# Designing a minibinder against CysO-cysteine peptidase

This site on bacterial CysO-cysteine peptidase poses a problem of mixed chemistry. Aromatic and aliphatic side chains lie among acidic and basic ones, so a binder must cover greasy surface without stranding charged groups away from water or a partner.

Target sequence: MIRLSRAHYEAIVAHARQEVPRECCGLLAGQGERVERVYPIANRADQAADLFAERDLMPRAGADPALLPTERYFMDPEELFRALREIEAQALQHLANYHSHPATPARPSRTDIEFAAYWPHVYHLICSLADPDRPDLRAFRIVDGQATEVPIVVEDE

The starting design was an 89-residue helical minibinder: MSARSLLREKLREVLEKFRERVRRAGRKLTYSEKVEIALELFREVNREFGDEFKDYGFFEFSPESQARVFALFHGYGYRADYVIRVLLD

This is the structural model for those sequences.
């Protein structure tokens, strides 16, 4: 289970809406199961086309690298490092990664599952805006290529 | 030699040793196995140079966290020269 304040839930959804038609991404940190900080991170998937191609994770043959951020995410390394450093300095735990699906359901793609191997101890939150009027935020544990949904509790102040 | 130049040199040495250790394994290593390799290397760097590097953000991490961050950036696919530049920040 992962616990979010209303304010943190709204920050994730706002970030997802702001980035449409691109995927947003970032980190969540806190203690135990409770999120205390949201770290938005720039999506640089347009700079990662060779990596996706090498791993057979391009969305289609001949996909334009400049449009990759609409269907993939790849966190900016400088922003990622800074967020991880701040999490450590605050004595917080890196609880989760989050990203958005601007047009698809809140379920991990094959690509999401492949990259989860580098994050073995965190939850993965996906915010779907497939229905823009009804954001759908879900959380997953991804272990050995298997995704299991876990509950999210959004707490009012 | 400045502390920054020394740190850059040590990070390059760690990267070279890490790559050699991974290559010598003769099989594909898991992320956790790569973290264990990196941990051995960073424990040595911290023991010998930790006081000299204490003002760099990477050395605000424990050696365990240093190893996880290093192995993550390497495995996730960031280029090595870029990783070293980011870790020097």
């Amino acid at each position: 289970m992962i616990r979010l304040s209303r304010a943190h839930y709204e920050a994730i959804v706002a970030h997802a809406r702001q980035e449409v038609p691109r995927e947003c991404c970032g980190l969540l940190a806190g203690q135990g199961e409770r999120v205390e900080r949201v770290y938005p991170i720039a999506n640089r998937a347009d700079q990662a086309a060779d990596l996706f191609a090498e791993r057979d994770l391009m969305p289609r043959a001949g996909a334009d690298p400049a449009l990759l951020p609409t269907e993939r995410y790849f966190m900016d390394p400088e922003e990622l490092f800074r967020a991880l450093r701040e999490i450590e300095a605050q004595a917080l735990q890196h609880l989760a990664n989050y990203h958005s699906h601007p047009a698809t359901p809140a379920r991990p793609s094959r690509t999401d599952i492949e990259f989860a191997a580098y994050w073995p101890h965190v939850y993965h939150l996906i915010c779907s805006l497939a229905d823009p009027d009804r954001p759908d935020l879900r959380a997953f544990r991804i272990v050995d290529g298997q995704a299991t949904e876990v509950p999210i509790v959004v707490e009012d102040e | 030699m400045s502390a920054r130049s020394l740190l850059r040199e040590k990070l390059r040495e760690v990267l070279e040793k890490f790559r050699e250790r991974v290559r010598r394994a003769g099989r594909k290593l898991t992320y956790s196995e790569k973290v264990e390799i990196a941990l051995e290397l960073f424990r040595e760097v911290n023991r010998e140079f930790g006081d000299e590097f204490k003002d760099y953000g990477f050395f605000e991490f424990s050696p365990e966290s240093q190893a996880r961050v290093f192995a993550l950036f390497h495995g996730y696919g960031y280029r090595a020269d870029y990783v070293i530049r980011v870790l020097l920040d």

All structures here were computed, and the effects on binding, however reasonable they seem, were predicted rather than measured. Each candidate carried one swap and was compared with the best design so far.

## The loop between helices 3 and 4

Y78R was predicted to weaken binding. The binder's Tyr78 had rested against target Phe74 and Pro77 and hydrogen-bonded to the backbone of Met75. Arginine only grazed Phe74, and binder Tyr76 and Val86 lost contacts as well. A flexible, charged chain was probably a poor substitute for a flat ring on this nonpolar patch.

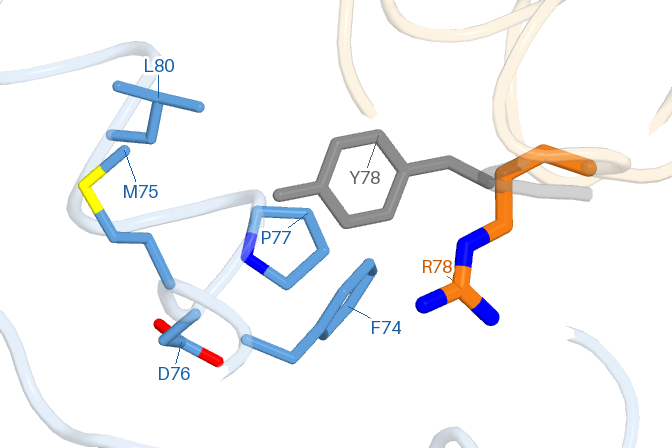
Binder swap Y78R near target Phe74, Met75 and Pro77, with the old side chain gray, the new one orange and target residues blue. Only one of the repeated predictions is pictured each time, with dashes for its possible hydrogen bonds; a bond that most other predictions lack is treated as absent in the text.

Y78H also underperformed in silico. The model could not place this candidate reliably, so its contacts were unknown. Histidine keeps a ring but is shorter and more polar, and it may have been unable to match tyrosine's combination of packing and hydrogen bonding. Tyr78 stayed.

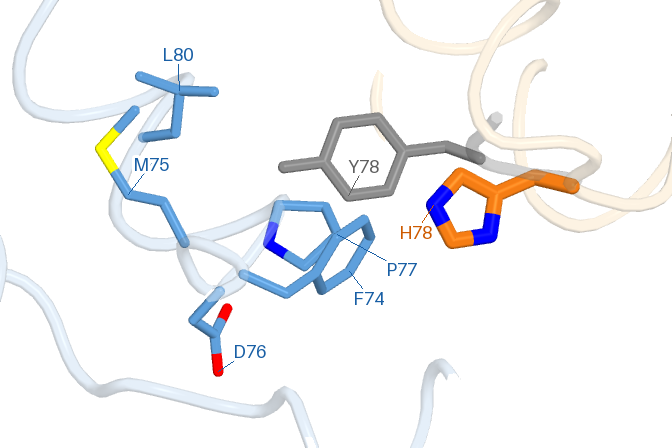
Binder swap Y78H beside target Phe74, Met75 and Pro77.

## Helix 3 and the loop before it

With S65H, affinity was expected to fall. Serine and histidine alike merely brushed target Glu88, while binder Tyr78 and Val86 gained packing against target Met75 and Pro77, respectively. The contacts did not explain the decline, and the swap was dropped.

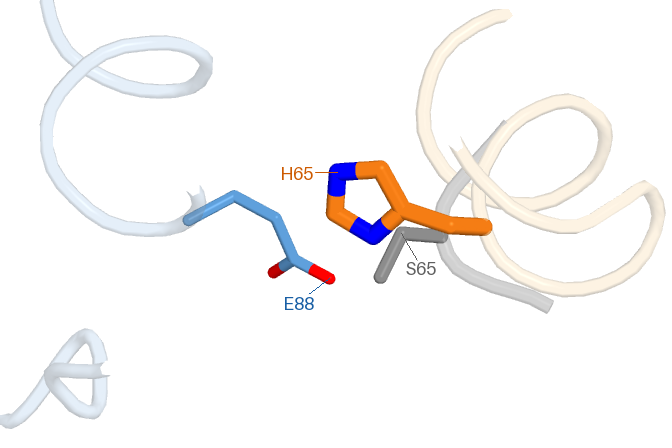
Binder swap S65H next to target Glu88.

L72V was predicted to weaken binding. Like leucine, valine lay against target Trp119. Being shorter, it may have covered the indole ring less fully, and its branching close to the backbone is less suited to a helix.

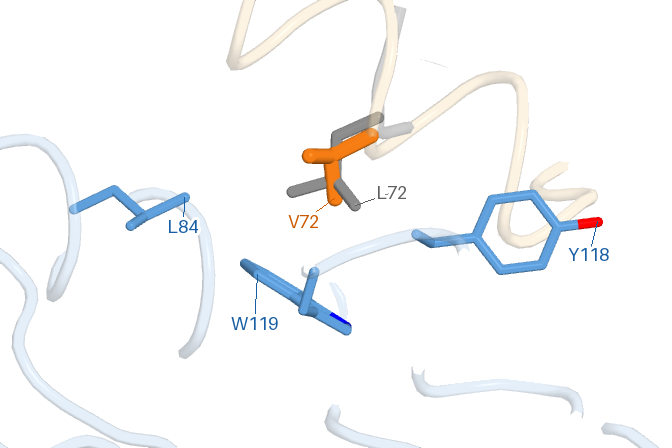
Binder swap L72V with target Leu84, Tyr118 and Trp119.

F61Y was expected to reduce affinity sharply. In the loop before helix 3, binder Phe61 had packed against target Phe81, Leu84, Arg85 and Glu88. The tyrosine candidate yielded no trustworthy binding geometry. Since the swap added only a hydroxyl, one possibility is that the position had no room for a longer, rigid side chain with a polar tip.

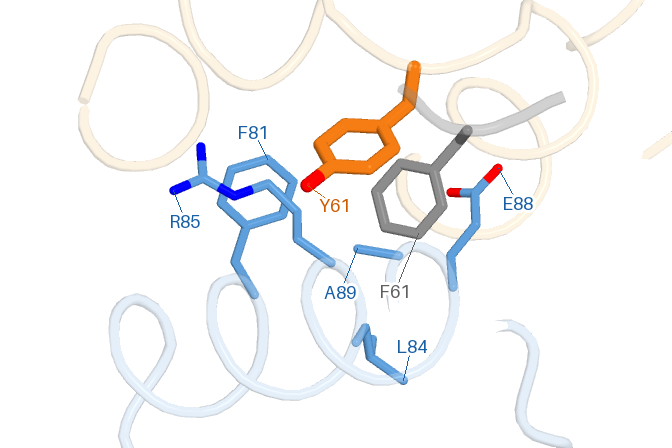
Binder swap F61Y among target Phe81, Leu84, Arg85 and Glu88.

F73I underperformed in silico by a wide margin. The binder's Phe73 had covered a nonpolar patch formed by target Pro77, Leu80 and Phe81, and with isoleucine the placement of the binder became uncertain. Both residues are hydrophobic, which suggested that the ring's breadth and shape mattered too.

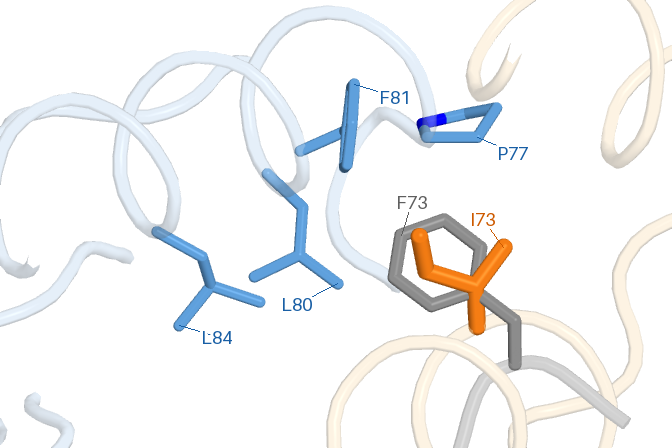
Binder swap F73I facing target Pro77, Leu80, Phe81 and Leu84.

F61M was predicted to strengthen binding greatly. Methionine kept the packing against target Leu84 and Arg85 but gave up that against Phe81 and Glu88, while binder Tyr76 gained a hydrogen bond to target Trp119. Taken with the tyrosine result, this suggested that a slim, flexible, nonpolar chain fitted here more comfortably than a ring. The candidate became the best design so far, and Met61 was carried forward.

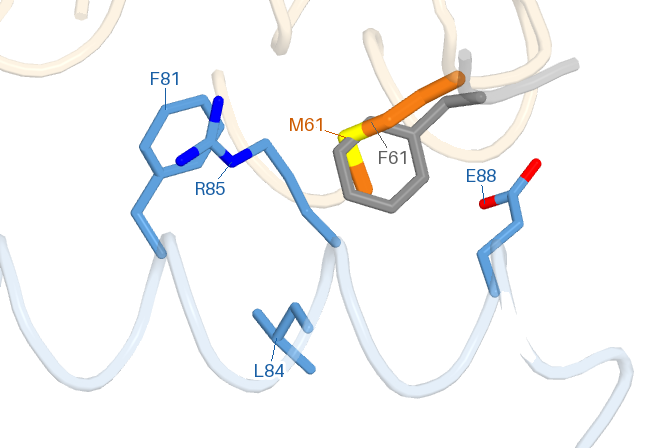
Binder swap F61M with target Phe81, Leu84, Arg85 and Glu88.

For F73D, a large loss of affinity was expected. Aspartate made no lasting contact with the target where phenylalanine had covered Pro77, Leu80 and Phe81. Binder Met61 also left target Leu84, and Tyr76 lost its hydrogen bond to target Trp119. Like isoleucine, aspartate lacked the broad ring, and its charge probably added a cost beside this greasy surface.

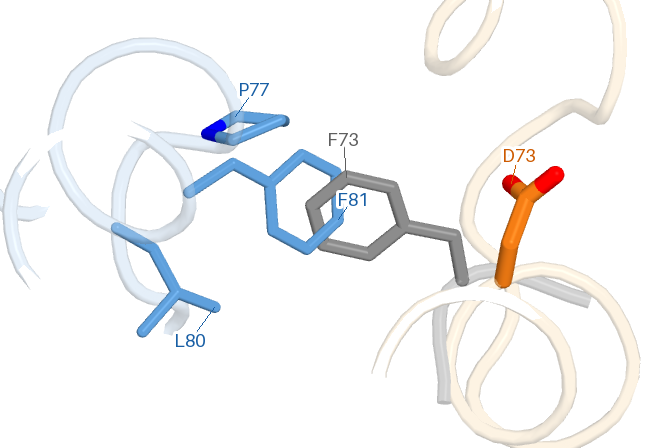
Binder swap F73D opposite target Pro77, Leu80 and Phe81.

L72F underperformed in silico. Binder Leu72 now touched target Tyr118 as well as Trp119, and phenylalanine kept both while reaching Leu80. Binder Val86 gained packing against target Pro77, and Tyr76 exchanged its hydrogen bond to target Trp119 for a backbone hydrogen bond to Arg55. The extra packing brought no predicted benefit, for reasons the contacts left unclear, so leucine remained.

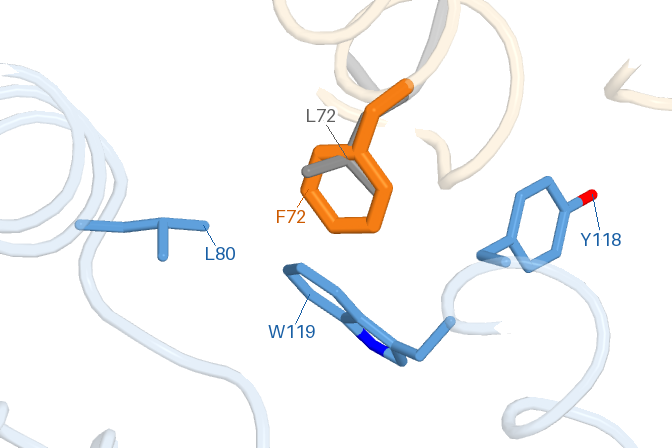
Binder swap L72F against target Leu80, Tyr118 and Trp119.

H74I was expected to enhance affinity. Neither histidine nor isoleucine at binder position 74 touched the target consistently, so any effect was probably indirect, perhaps through the packing of helix 3 within the binder. Nearby Tyr76 again traded its bond to target Trp119 for a backbone bond to Arg55. Because that exchange had also accompanied L72F, it could not by itself explain the gain. Ile74 joined Met61 in the best design so far.

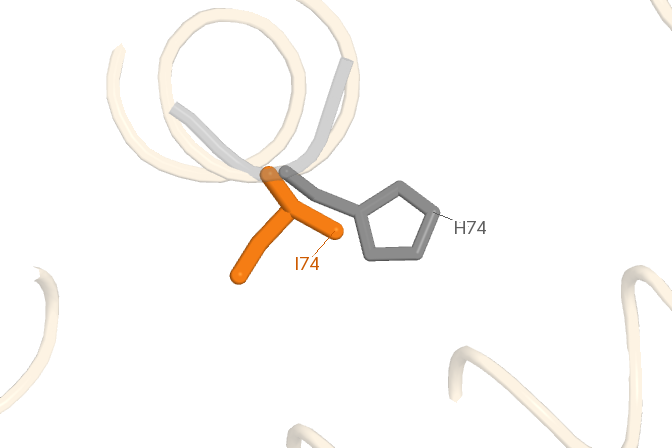
Binder swap H74I, with no target residue close enough to be drawn.

## Across helices 1, 3 and 4

E16D left predicted binding essentially unchanged. This position in the binder's helix 1 had no stable contact with the target before or after the swap. Shortening a side chain away from the interface while keeping its charge apparently mattered little, and Glu16 was retained.

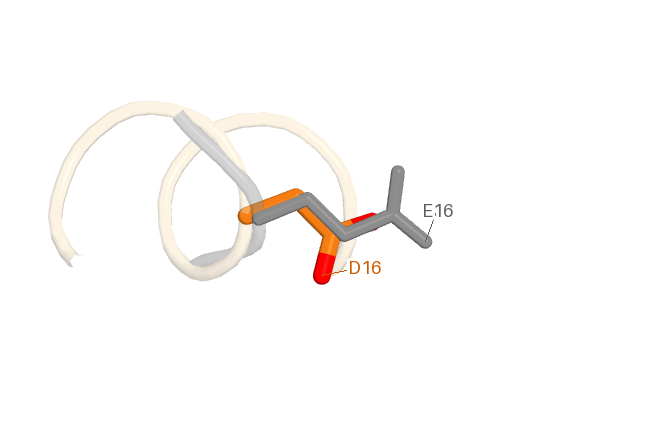
Binder swap E16D, with no target residue near enough to be shown.

V86Q was predicted to weaken binding. In helix 4, binder Val86 had packed against target Glu78 and Phe81, but glutamine kept only Glu78. Binder Ser62 gained a hydrogen bond to target Glu88, while Met61 lost its packing on that residue and Tyr76 lost its contacts with target Arg55 and Phe115. A polar amide was probably less suited than valine to covering the edge of Phe81.

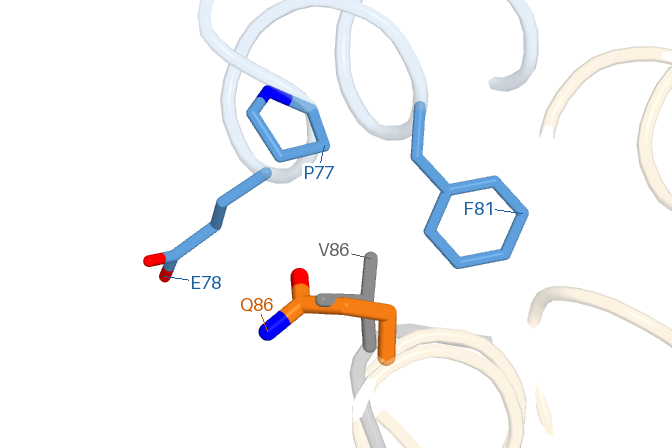
Binder swap V86Q near target Pro77, Glu78 and Phe81.

Y82R outperformed the best design so far in silico. Binder Tyr82 had packed against target Pro77 and hydrogen-bonded to Glu78. Arginine preserved the packing and formed salt bridges with target Asp76 and Glu78, and a close approach between the like charges of binder Asp89 and target Glu78 disappeared. Arginine's hydrocarbon stem and positive tip plausibly suited a proline flanked by acids. Arg82 was carried forward with Met61 and Ile74.

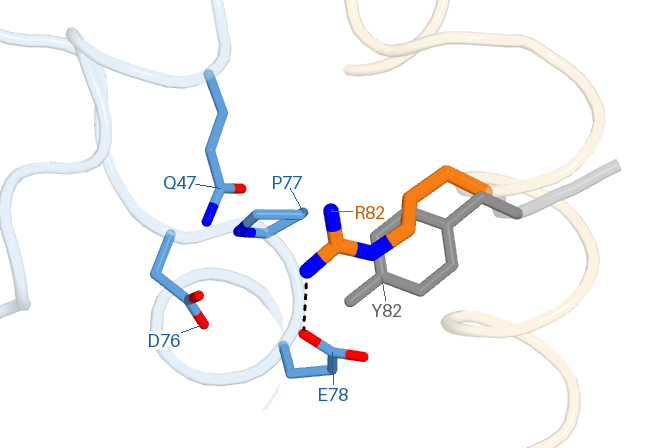
Binder swap Y82R beside target Asp76, Pro77 and Glu78.

L72F, tested on this updated background, was expected to leave affinity about the same. Phenylalanine again added target Leu80 to the contacts with Tyr118 and Trp119. Binder Arg79 gained a salt bridge to target Asp50, but binder Tyr78 lost its own packing on Leu80, so gains and losses may have cancelled. The ring offered no predicted advantage on either background, and Leu72 stayed.

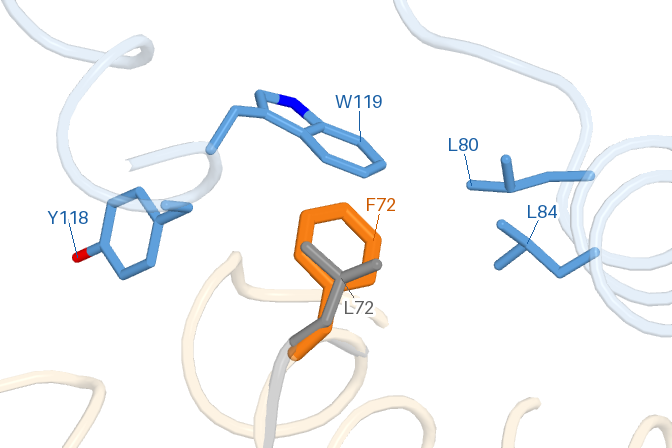
Binder swap L72F with target Leu80, Leu84, Tyr118 and Trp119.

L87Q was expected to reduce affinity. Binder Leu87 had lain against target Phe81, whereas glutamine found no regular partner on the target, and binder Arg82 lost its salt bridge to target Asp76. As at position 86, a polar replacement probably left Phe81 less well covered. The swap was not kept.

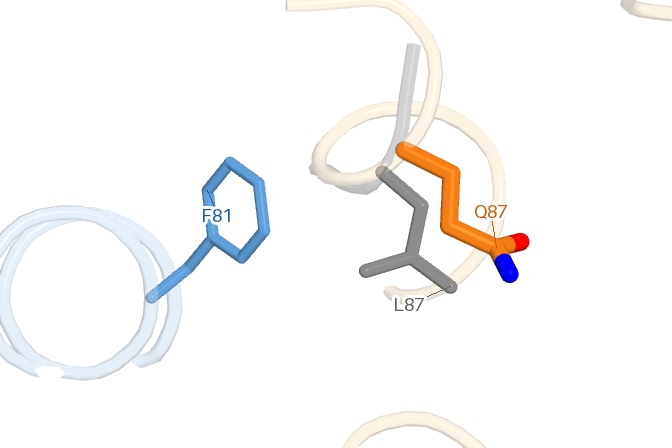
Binder swap L87Q next to target Phe81.

## The interface as a whole

The best design overall combined F61M, H74I and Y82R. It was predicted to bind far more strongly than the starting design, and its interface was modelled with confidence.

Final sequence: MSARSLLREKLREVLEKFRERVRRAGRKLTYSEKVEIALELFREVNREFGDEFKDYGFFEMSPESQARVFALFIGYGYRADRVIRVLLD

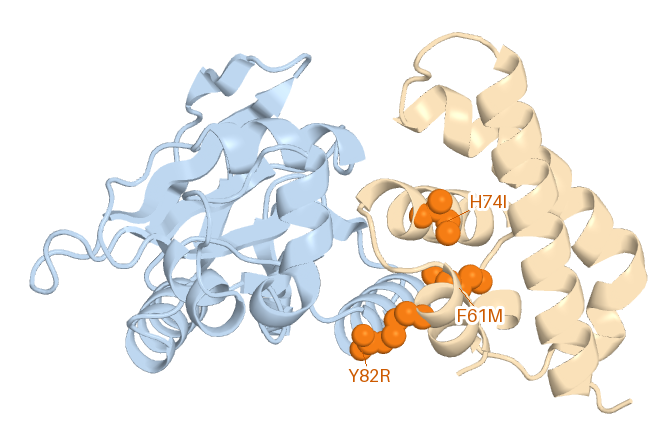
The final complex, with the target pale blue, the binder pale orange and side chains that differ from the start shown as orange spheres.

The predictions favored a nonpolar center built around target Pro77, Leu80 and Phe81. Binder position 73 called for phenylalanine's broad ring, and positions 86 and 87 for hydrophobic side chains, joined at Phe81 by the untested binder residues Phe58 and Val69. Tyrosine suited position 78, where it combined packing with a hydrogen bond to the backbone of target Met75. Leucine was sufficient at position 72, against target Tyr118 and Trp119. Binder Gly75 and Tyr76, also untested, made backbone hydrogen bonds to target Arg55, and the Tyr76 ring lay against target Phe74, Phe115 and Tyr118.

At the margins, the models preferred flexible methionine at binder position 61, finally resting against target Arg85 and Glu88, and arginine at 82, paired with target Asp76 and Glu78. Isoleucine was favored at binder position 74 without any steady target contact.

The predictions argued against smaller or charged residues at binder position 73, glutamine at 86 or 87, rings at 61, arginine or histidine at 78, histidine at 65 and valine at 72. They favored positive charge where it met the target's acids, and close-fitting nonpolar side chains over its greasy center.